# Side-chain replacements in a minibinder against a phage protein

The starting design was a 65-residue minibinder modelled against a phage protein, or possibly one domain of it.

Target: MGTLTIDGKNKILATLTPTTIVLHNVDPTADPTANKVTQPVAIYFSEPNNGLIASEDTVNITVPASATVSHYSLWDANDKCVATGALSSPQFFAEEGIYVIASVSVDLNK

Starting design: SEEEAERIAEEEMDEDYDRSEYTRSRSQLLRDSDGRPFYLIQFNRQDGNDISIYFFPILPEDLEN

The predicted pose of the binder on its target:
Amino acid sequence: MGTLTIDGKNKILATLTPTTIVLHNVDPTADPTANKVTQPVAIYFSEPNNGLIASEDTVNITVPASATVSHYSLWDANDKCVATGALSSPQFFAEEGIYVIASVSVDLNK
Amino acid sequence: SEEEAERIAEEEMDEDYDRSEYTRSRSQLLRDSDGRPFYLIQFNRQDGNDISIYFFPILPEDLEN
């Protein structure tokens, strides 16, 4: 069951590596282009290794005043949405501020 | 089928995690650079200020037996 080699997993990661993150105020899964709150923010990932990539630094995302962030979407270099999800800590920004994501990881080694 | 791949991936996740620790997101049928198809089942894990995404790749040939 699930016999992908490490090389196979790293090849898949190279295809799916996100390059930017966008925050949303509604679950973006049905339409990732809708309800965007922020501009795309670059994420810099390590090279695929042992079926894993992880962001090399914290991701600091500027959120405009009077905006709520609750969900995210991740996008590859071809502007294809590769993942969506809920933020664990939704937040309202009365004034412009920074939403901090400590790390982003994508792991094929379940 | 995609439904079979989803079921298998959920069973594997349940071996390591409770259902409350993850959510299932997208399922996709993709091809590698050699044109070989594989299912990719995505799970998101709730983990504080970290975003942890697990992709569970399943080869179609692994579903026939």

The binder's third strand paired with the target's Ser103–Asp107 stretch through the backbones of Ile51, Ile53 and Phe55, whose side chains lay against hydrophobic target residues. Its first helix met the target's terminal Lys110. All structures and binding outcomes here were computed, not measured.

## L59F

The binder's loop residue Leu59 grazed the target's Thr3 and Leu4. L59F was predicted to bind about as strongly as the current lead, the starting design. The ring rested against Gly2 and Leu4, apparently adding little.

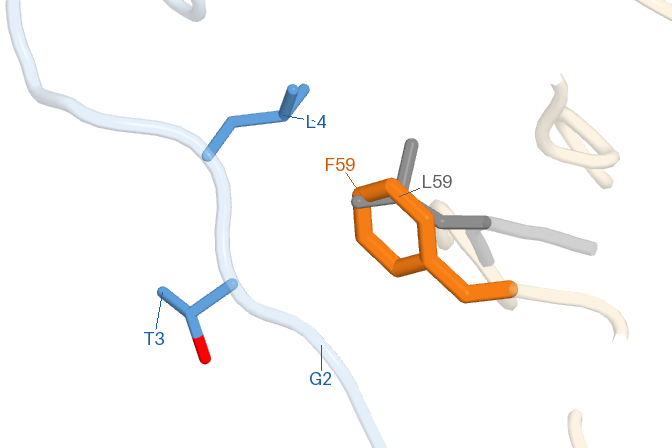
L59F is shown beside Gly2, Thr3 and Leu4, with the old side chain gray, the new one orange and target residues blue. The close-ups each come from a single predicted structure, whose polar contacts are dashed; only those that persist from model to model count as bonds in the text.

## E12R/L40Y/I53M

The binder's Glu12 brushed Lys110, Leu40 brushed Ile12 and Leu16, and Ile53 paired with Ser105 and Asp107 while contacting Val106. Predicted binding deteriorated. The complex could not be modelled reliably, and no single replacement could be blamed.

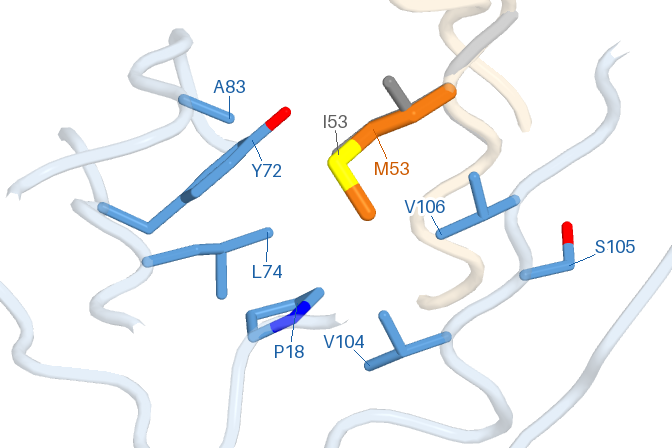
I53M is shown among the target's Tyr72, Leu74, Val104 and Val106.

## Y54L

Tyr54, on the pairing strand, leaned against the target's Asp107. Y54L did essentially nothing to computed binding. Leucine kept that contact, suggesting that the ring was dispensable in this pose.

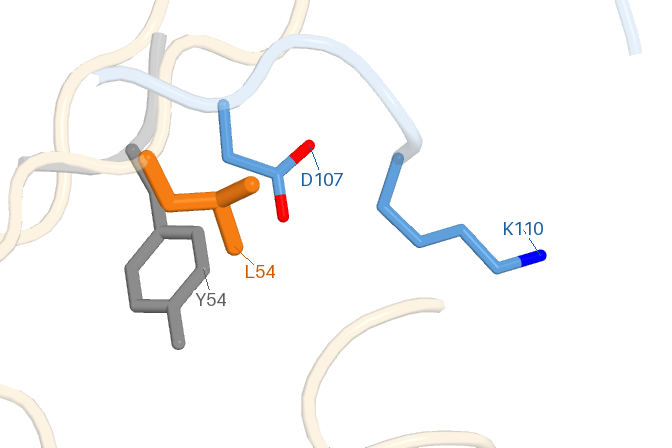
Y54L is shown near the target's Asp107 and Lys110.

## N49I

The binder's loop residue Asn49 made a backbone hydrogen bond to Ala102. Modelled binding was unaffected by N49I. Isoleucine preserved the bond, which needs no particular side chain, and added a contact with Ala102 to no evident benefit.

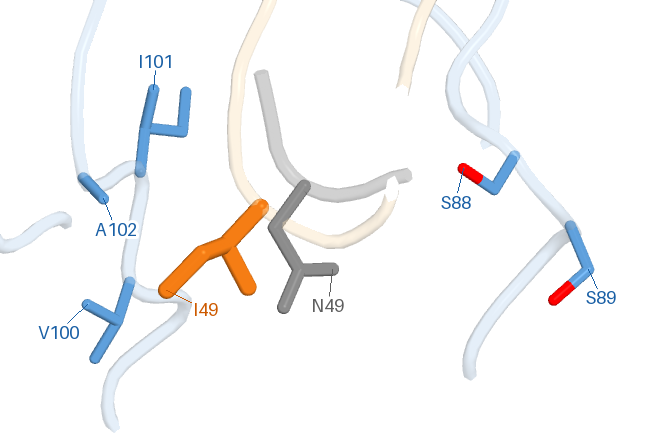
N49I is shown near the target's Val100, Ile101 and Ala102.

## Y54H

Histidine replaced the binder's Tyr54, beside Asp107. Predicted affinity was retained. The smaller ring scarcely reached Asp107, again implying that this contact mattered little.

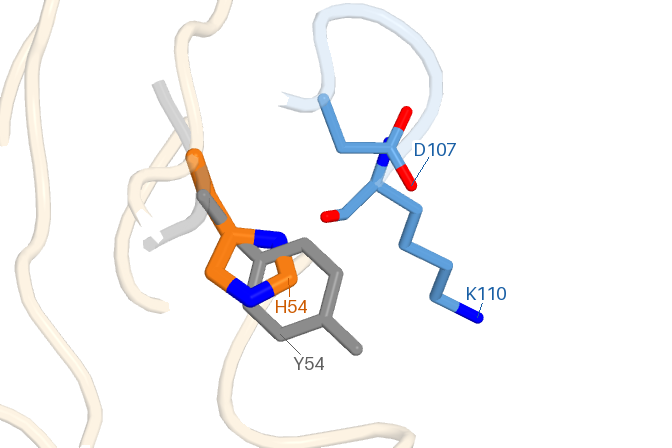
Y54H is shown with the target's Asp107 and Lys110.

## I8A/S33M/F38G

The binder's helical Ile8 had no persistent target contact, Ser33 skimmed Lys11, and Phe38 lay against Ile12. This design was predicted to bind far less strongly than the current lead. No dependable pose emerged. Removing large hydrophobic side chains may have undermined the binder's fold, but the effects were not separated.

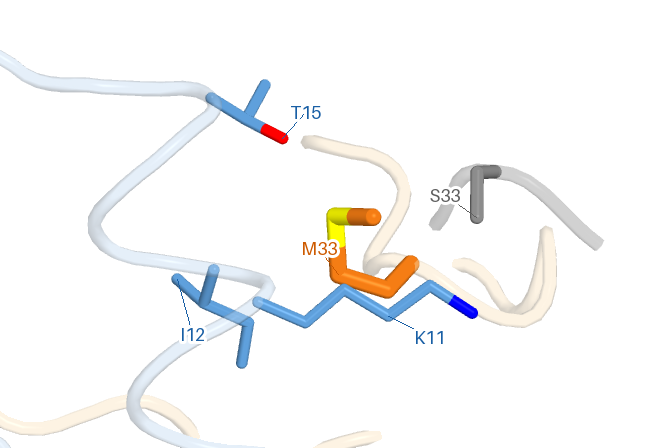
S33M is overlaid on the earlier pose near the target's Lys11, Ile12 and Thr15.

## D16I/D50F/I53V

The binder's Asp16 formed a salt bridge with Lys110, Asp50 hydrogen-bonded to Ser103, and Ile53 sat in the paired strand against Val106. Computed binding persisted unchanged. Ile16 now lay against Lys110 and Phe50 against Ala102 and Ser103, while Val53 kept the pairing and the Val106 contact. New packing may have offset the lost polar bonds.

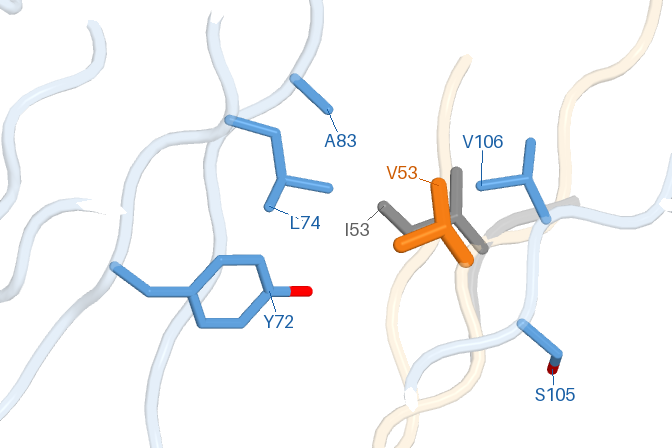
I53V is shown among the target's Tyr72, Leu74, Ser105 and Val106.

## M13R

Met13, in the binder's first helix, rested against Lys110. M13R reduced predicted binding, and the complex lost its well-defined arrangement. Repulsion from the lysine was a plausible cause, especially as the methionine contact had disappeared harmlessly in earlier designs.

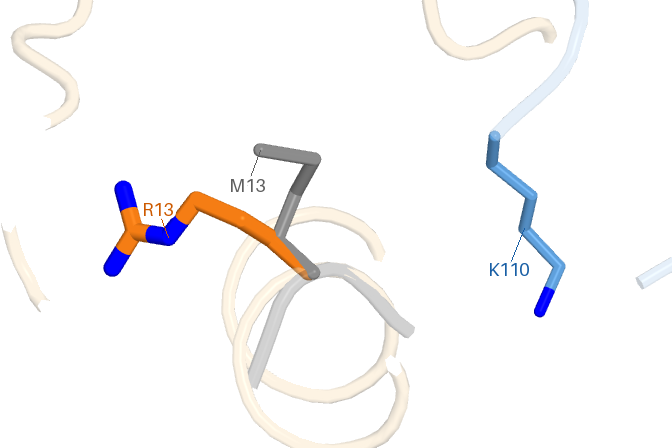
M13R is shown beside the target's Lys110.

## R26M

Arg26, on the binder's first strand, hydrogen-bonded to the backbone of Cys81. Modelled binding was enhanced by R26M, which became the current lead. Methionine lay along the target's Cys81, Val82, Ala83 and Thr84, a largely nonpolar stretch that probably suited an uncharged side chain. The binder's Ser25 and Gln28 gained hydrogen bonds to the backbone there, although Asn44, Asn49 and Asp50 lost bonds elsewhere.

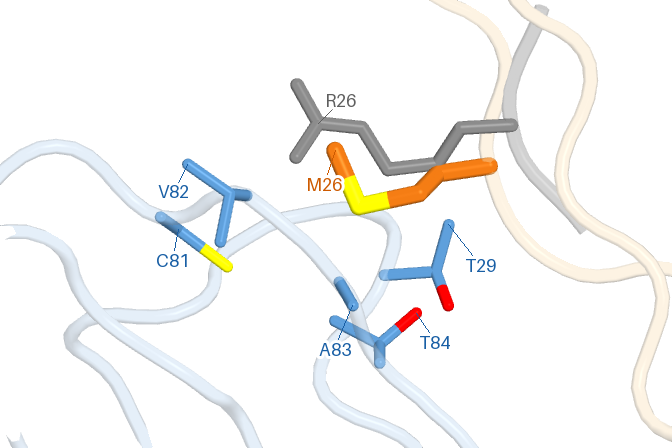
R26M is shown against the target's Thr29 and Cys81–Thr84.

## F56E

Phe56, on the third strand, had started out against Lys110 but made no lasting target contact in the current lead. Predicted affinity improved with F56E, and it was carried forward alongside R26M. Glutamate made no lasting contact either, so the contacts did not explain the gain.

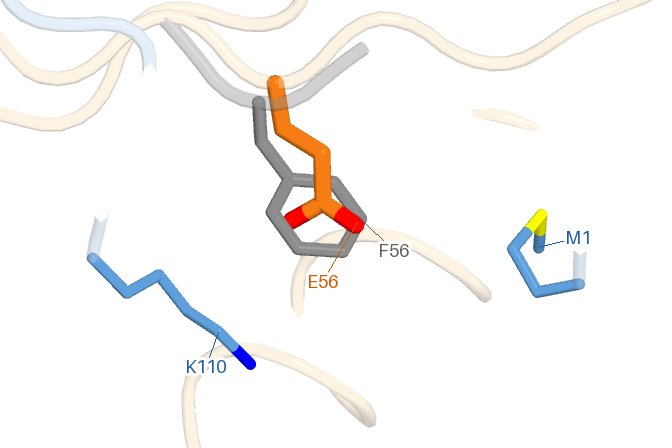
F56E is shown with the target's Met1 and Lys110.

## E12M

The binder's Glu12 now touched Met1 and hydrogen-bonded through its backbone to Lys110. E12M was predicted to bind far less strongly than the current lead. The binder could no longer be placed with confidence. Methionine could make the same backbone bond, so losing negative charge near the lysine seemed the likelier problem.

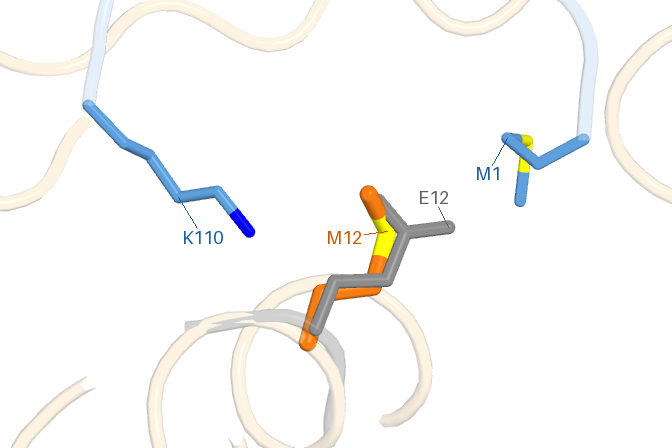
E12M is overlaid on the earlier pose beside the target's Met1 and Lys110.

## N44S

Asn44, on the binder's second strand, only brushed Tyr72 and Thr84. Computed binding deteriorated sharply with N44S. Serine stayed in loose contact, but the binder's Gln46 moved against Leu87 and Ser88, Arg45 lost its salt bridge to Asp107, and Leu40 left Leu16. Asparagine may have been holding this strand in position.

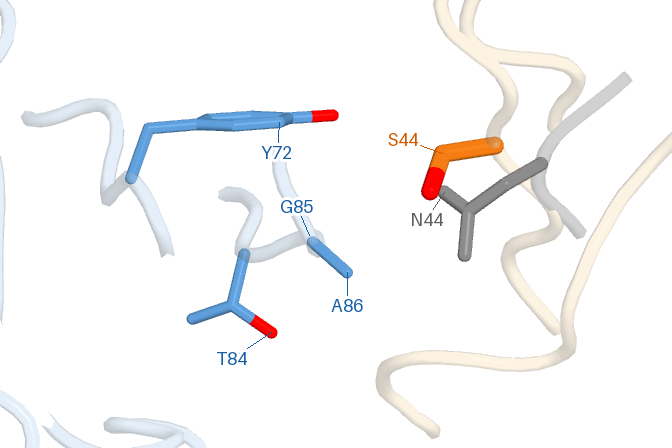
N44S is shown near the target's Tyr72 and Thr84–Ala86.

## N49M/D50Y/F55S

The binder's Asn49 and Asp50 hydrogen-bonded around Ser103, while Phe55 paired with Asp107 and nestled against Leu16, Val106 and Leu108. These replacements greatly reduced predicted binding, leaving no trustworthy pose. Losing the phenyl ring was a reasonable suspect, since an earlier lead had tolerated hydrophobic residues at 49 and 50, but F55S was not isolated.

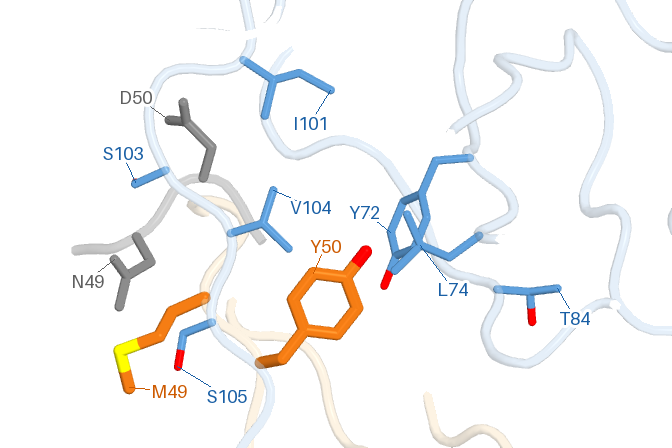
N49M and D50Y are overlaid on the earlier pose near the target's Tyr72, Ile101 and Ser103.

## P57I

Pro57, on the binder's third strand, contacted Leu4. Modelled binding was diminished by P57I, even though isoleucine reached Ile12 and Leu108 as well. Losses elsewhere may have outweighed this: the binder's Met26 left Val82, and Arg45 and Asn49 lost hydrogen bonds to Asn109 and Ser103, respectively.

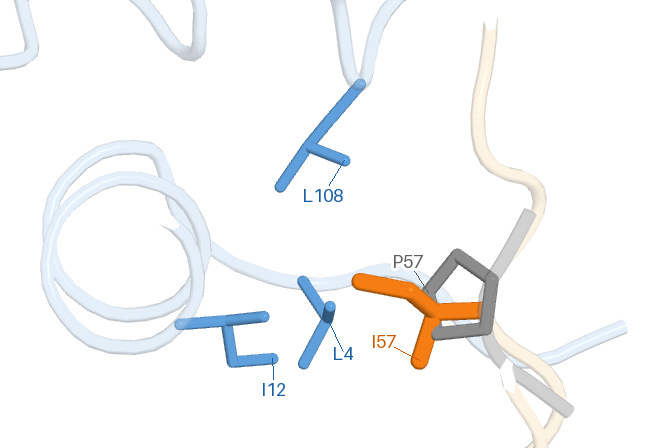
P57I is shown among the target's Leu4, Ile12 and Leu108.

## Y54D

In the current lead, the binder's Tyr54 lay along Leu108, Asn109 and Lys110. Predicted affinity fell with Y54D. Aspartate still touched Lys110 but sat close to the target's Asp107. Like-charge repulsion would fit the earlier tolerance of leucine and histidine, although those were examined on the starting design.

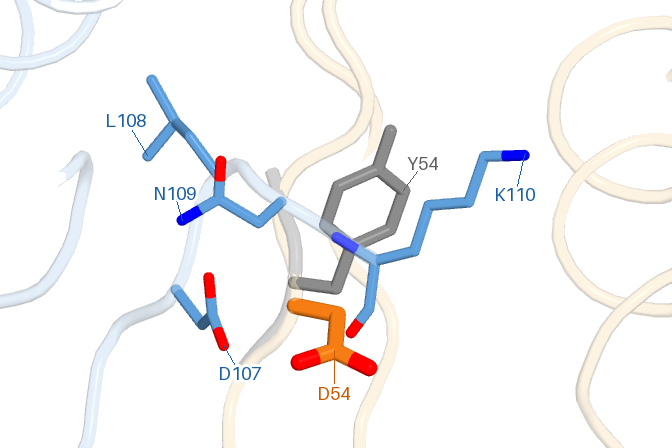
Y54D is shown beside the target's Asp107–Lys110.

## E12D/P57I/L59F

The binder's Glu12 contacted Met1 and Lys110, Pro57 touched Leu4, and Leu59 had no consistent partner. This design was predicted to bind more strongly than the current lead, and superseded it. Asp12 kept the charge and the backbone bond to Lys110, Ile57 reached Leu4, Ile12 and Leu108, and Phe59 joined it against Leu4. Alone, P57I had been unfavorable and L59F neutral on the starting design, so the replacements may have cooperated, though E12D was never examined separately.

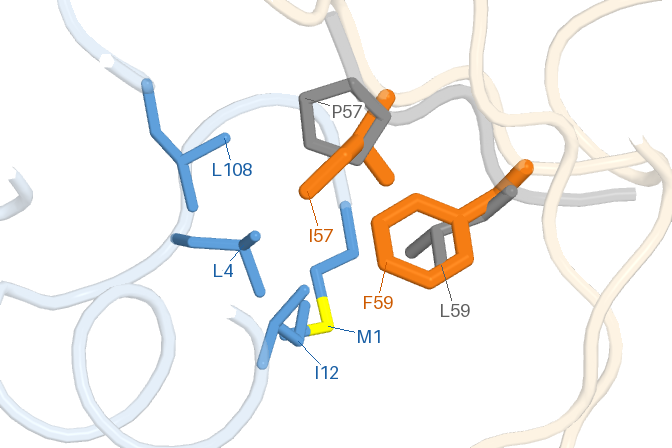
P57I and L59F are shown with the target's Met1, Leu4, Ile12 and Leu108.

## The best design

The best design carried E12D/R26M/F56E/P57I/L59F. Its interface was modelled with confidence, and its predicted binding was far stronger than the starting design's.

Final sequence: SEEEAERIAEEDMDEDYDRSEYTRSMSQLLRDSDGRPFYLIQFNRQDGNDISIYFEIIFPEDLEN

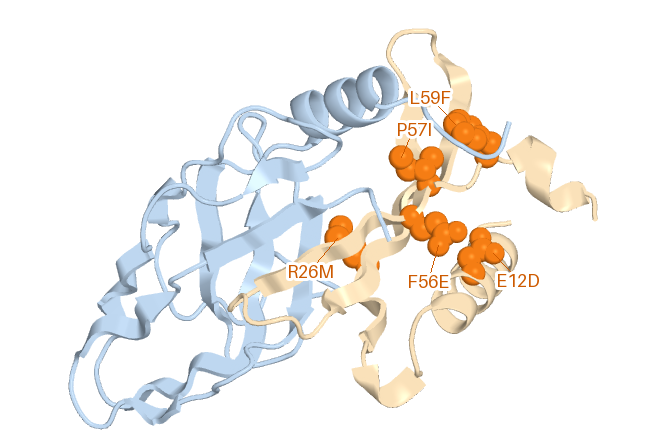
The final complex is shown with the target pale blue, the binder pale orange and the replaced side chains as orange spheres.

## What this target wants

The predictions favored a binder strand paired with the target's Ser103–Asp107, with hydrophobic side chains at binder positions 51, 53 and 55 against Tyr72, Ile101, Val104, Val106 and Leu108. They preferred methionine to arginine at 26, beside the target's Cys81 and Ala83. Near the target's Lys110, they favored an acid at binder position 12 and methionine over arginine at 13.

Elsewhere in the binder, they favored glutamate at 56 and asparagine at 44, in a strand whose Arg45 formed a salt bridge with the target's Asp107. Isoleucine at 57, facing the target's Leu4, was favored only together with Asp12 and Phe59. The modelled results argued against aspartate at 54, serine at 44 and methionine at 12 and, less certainly, against stripping the aromatic side chains from 38 and 55.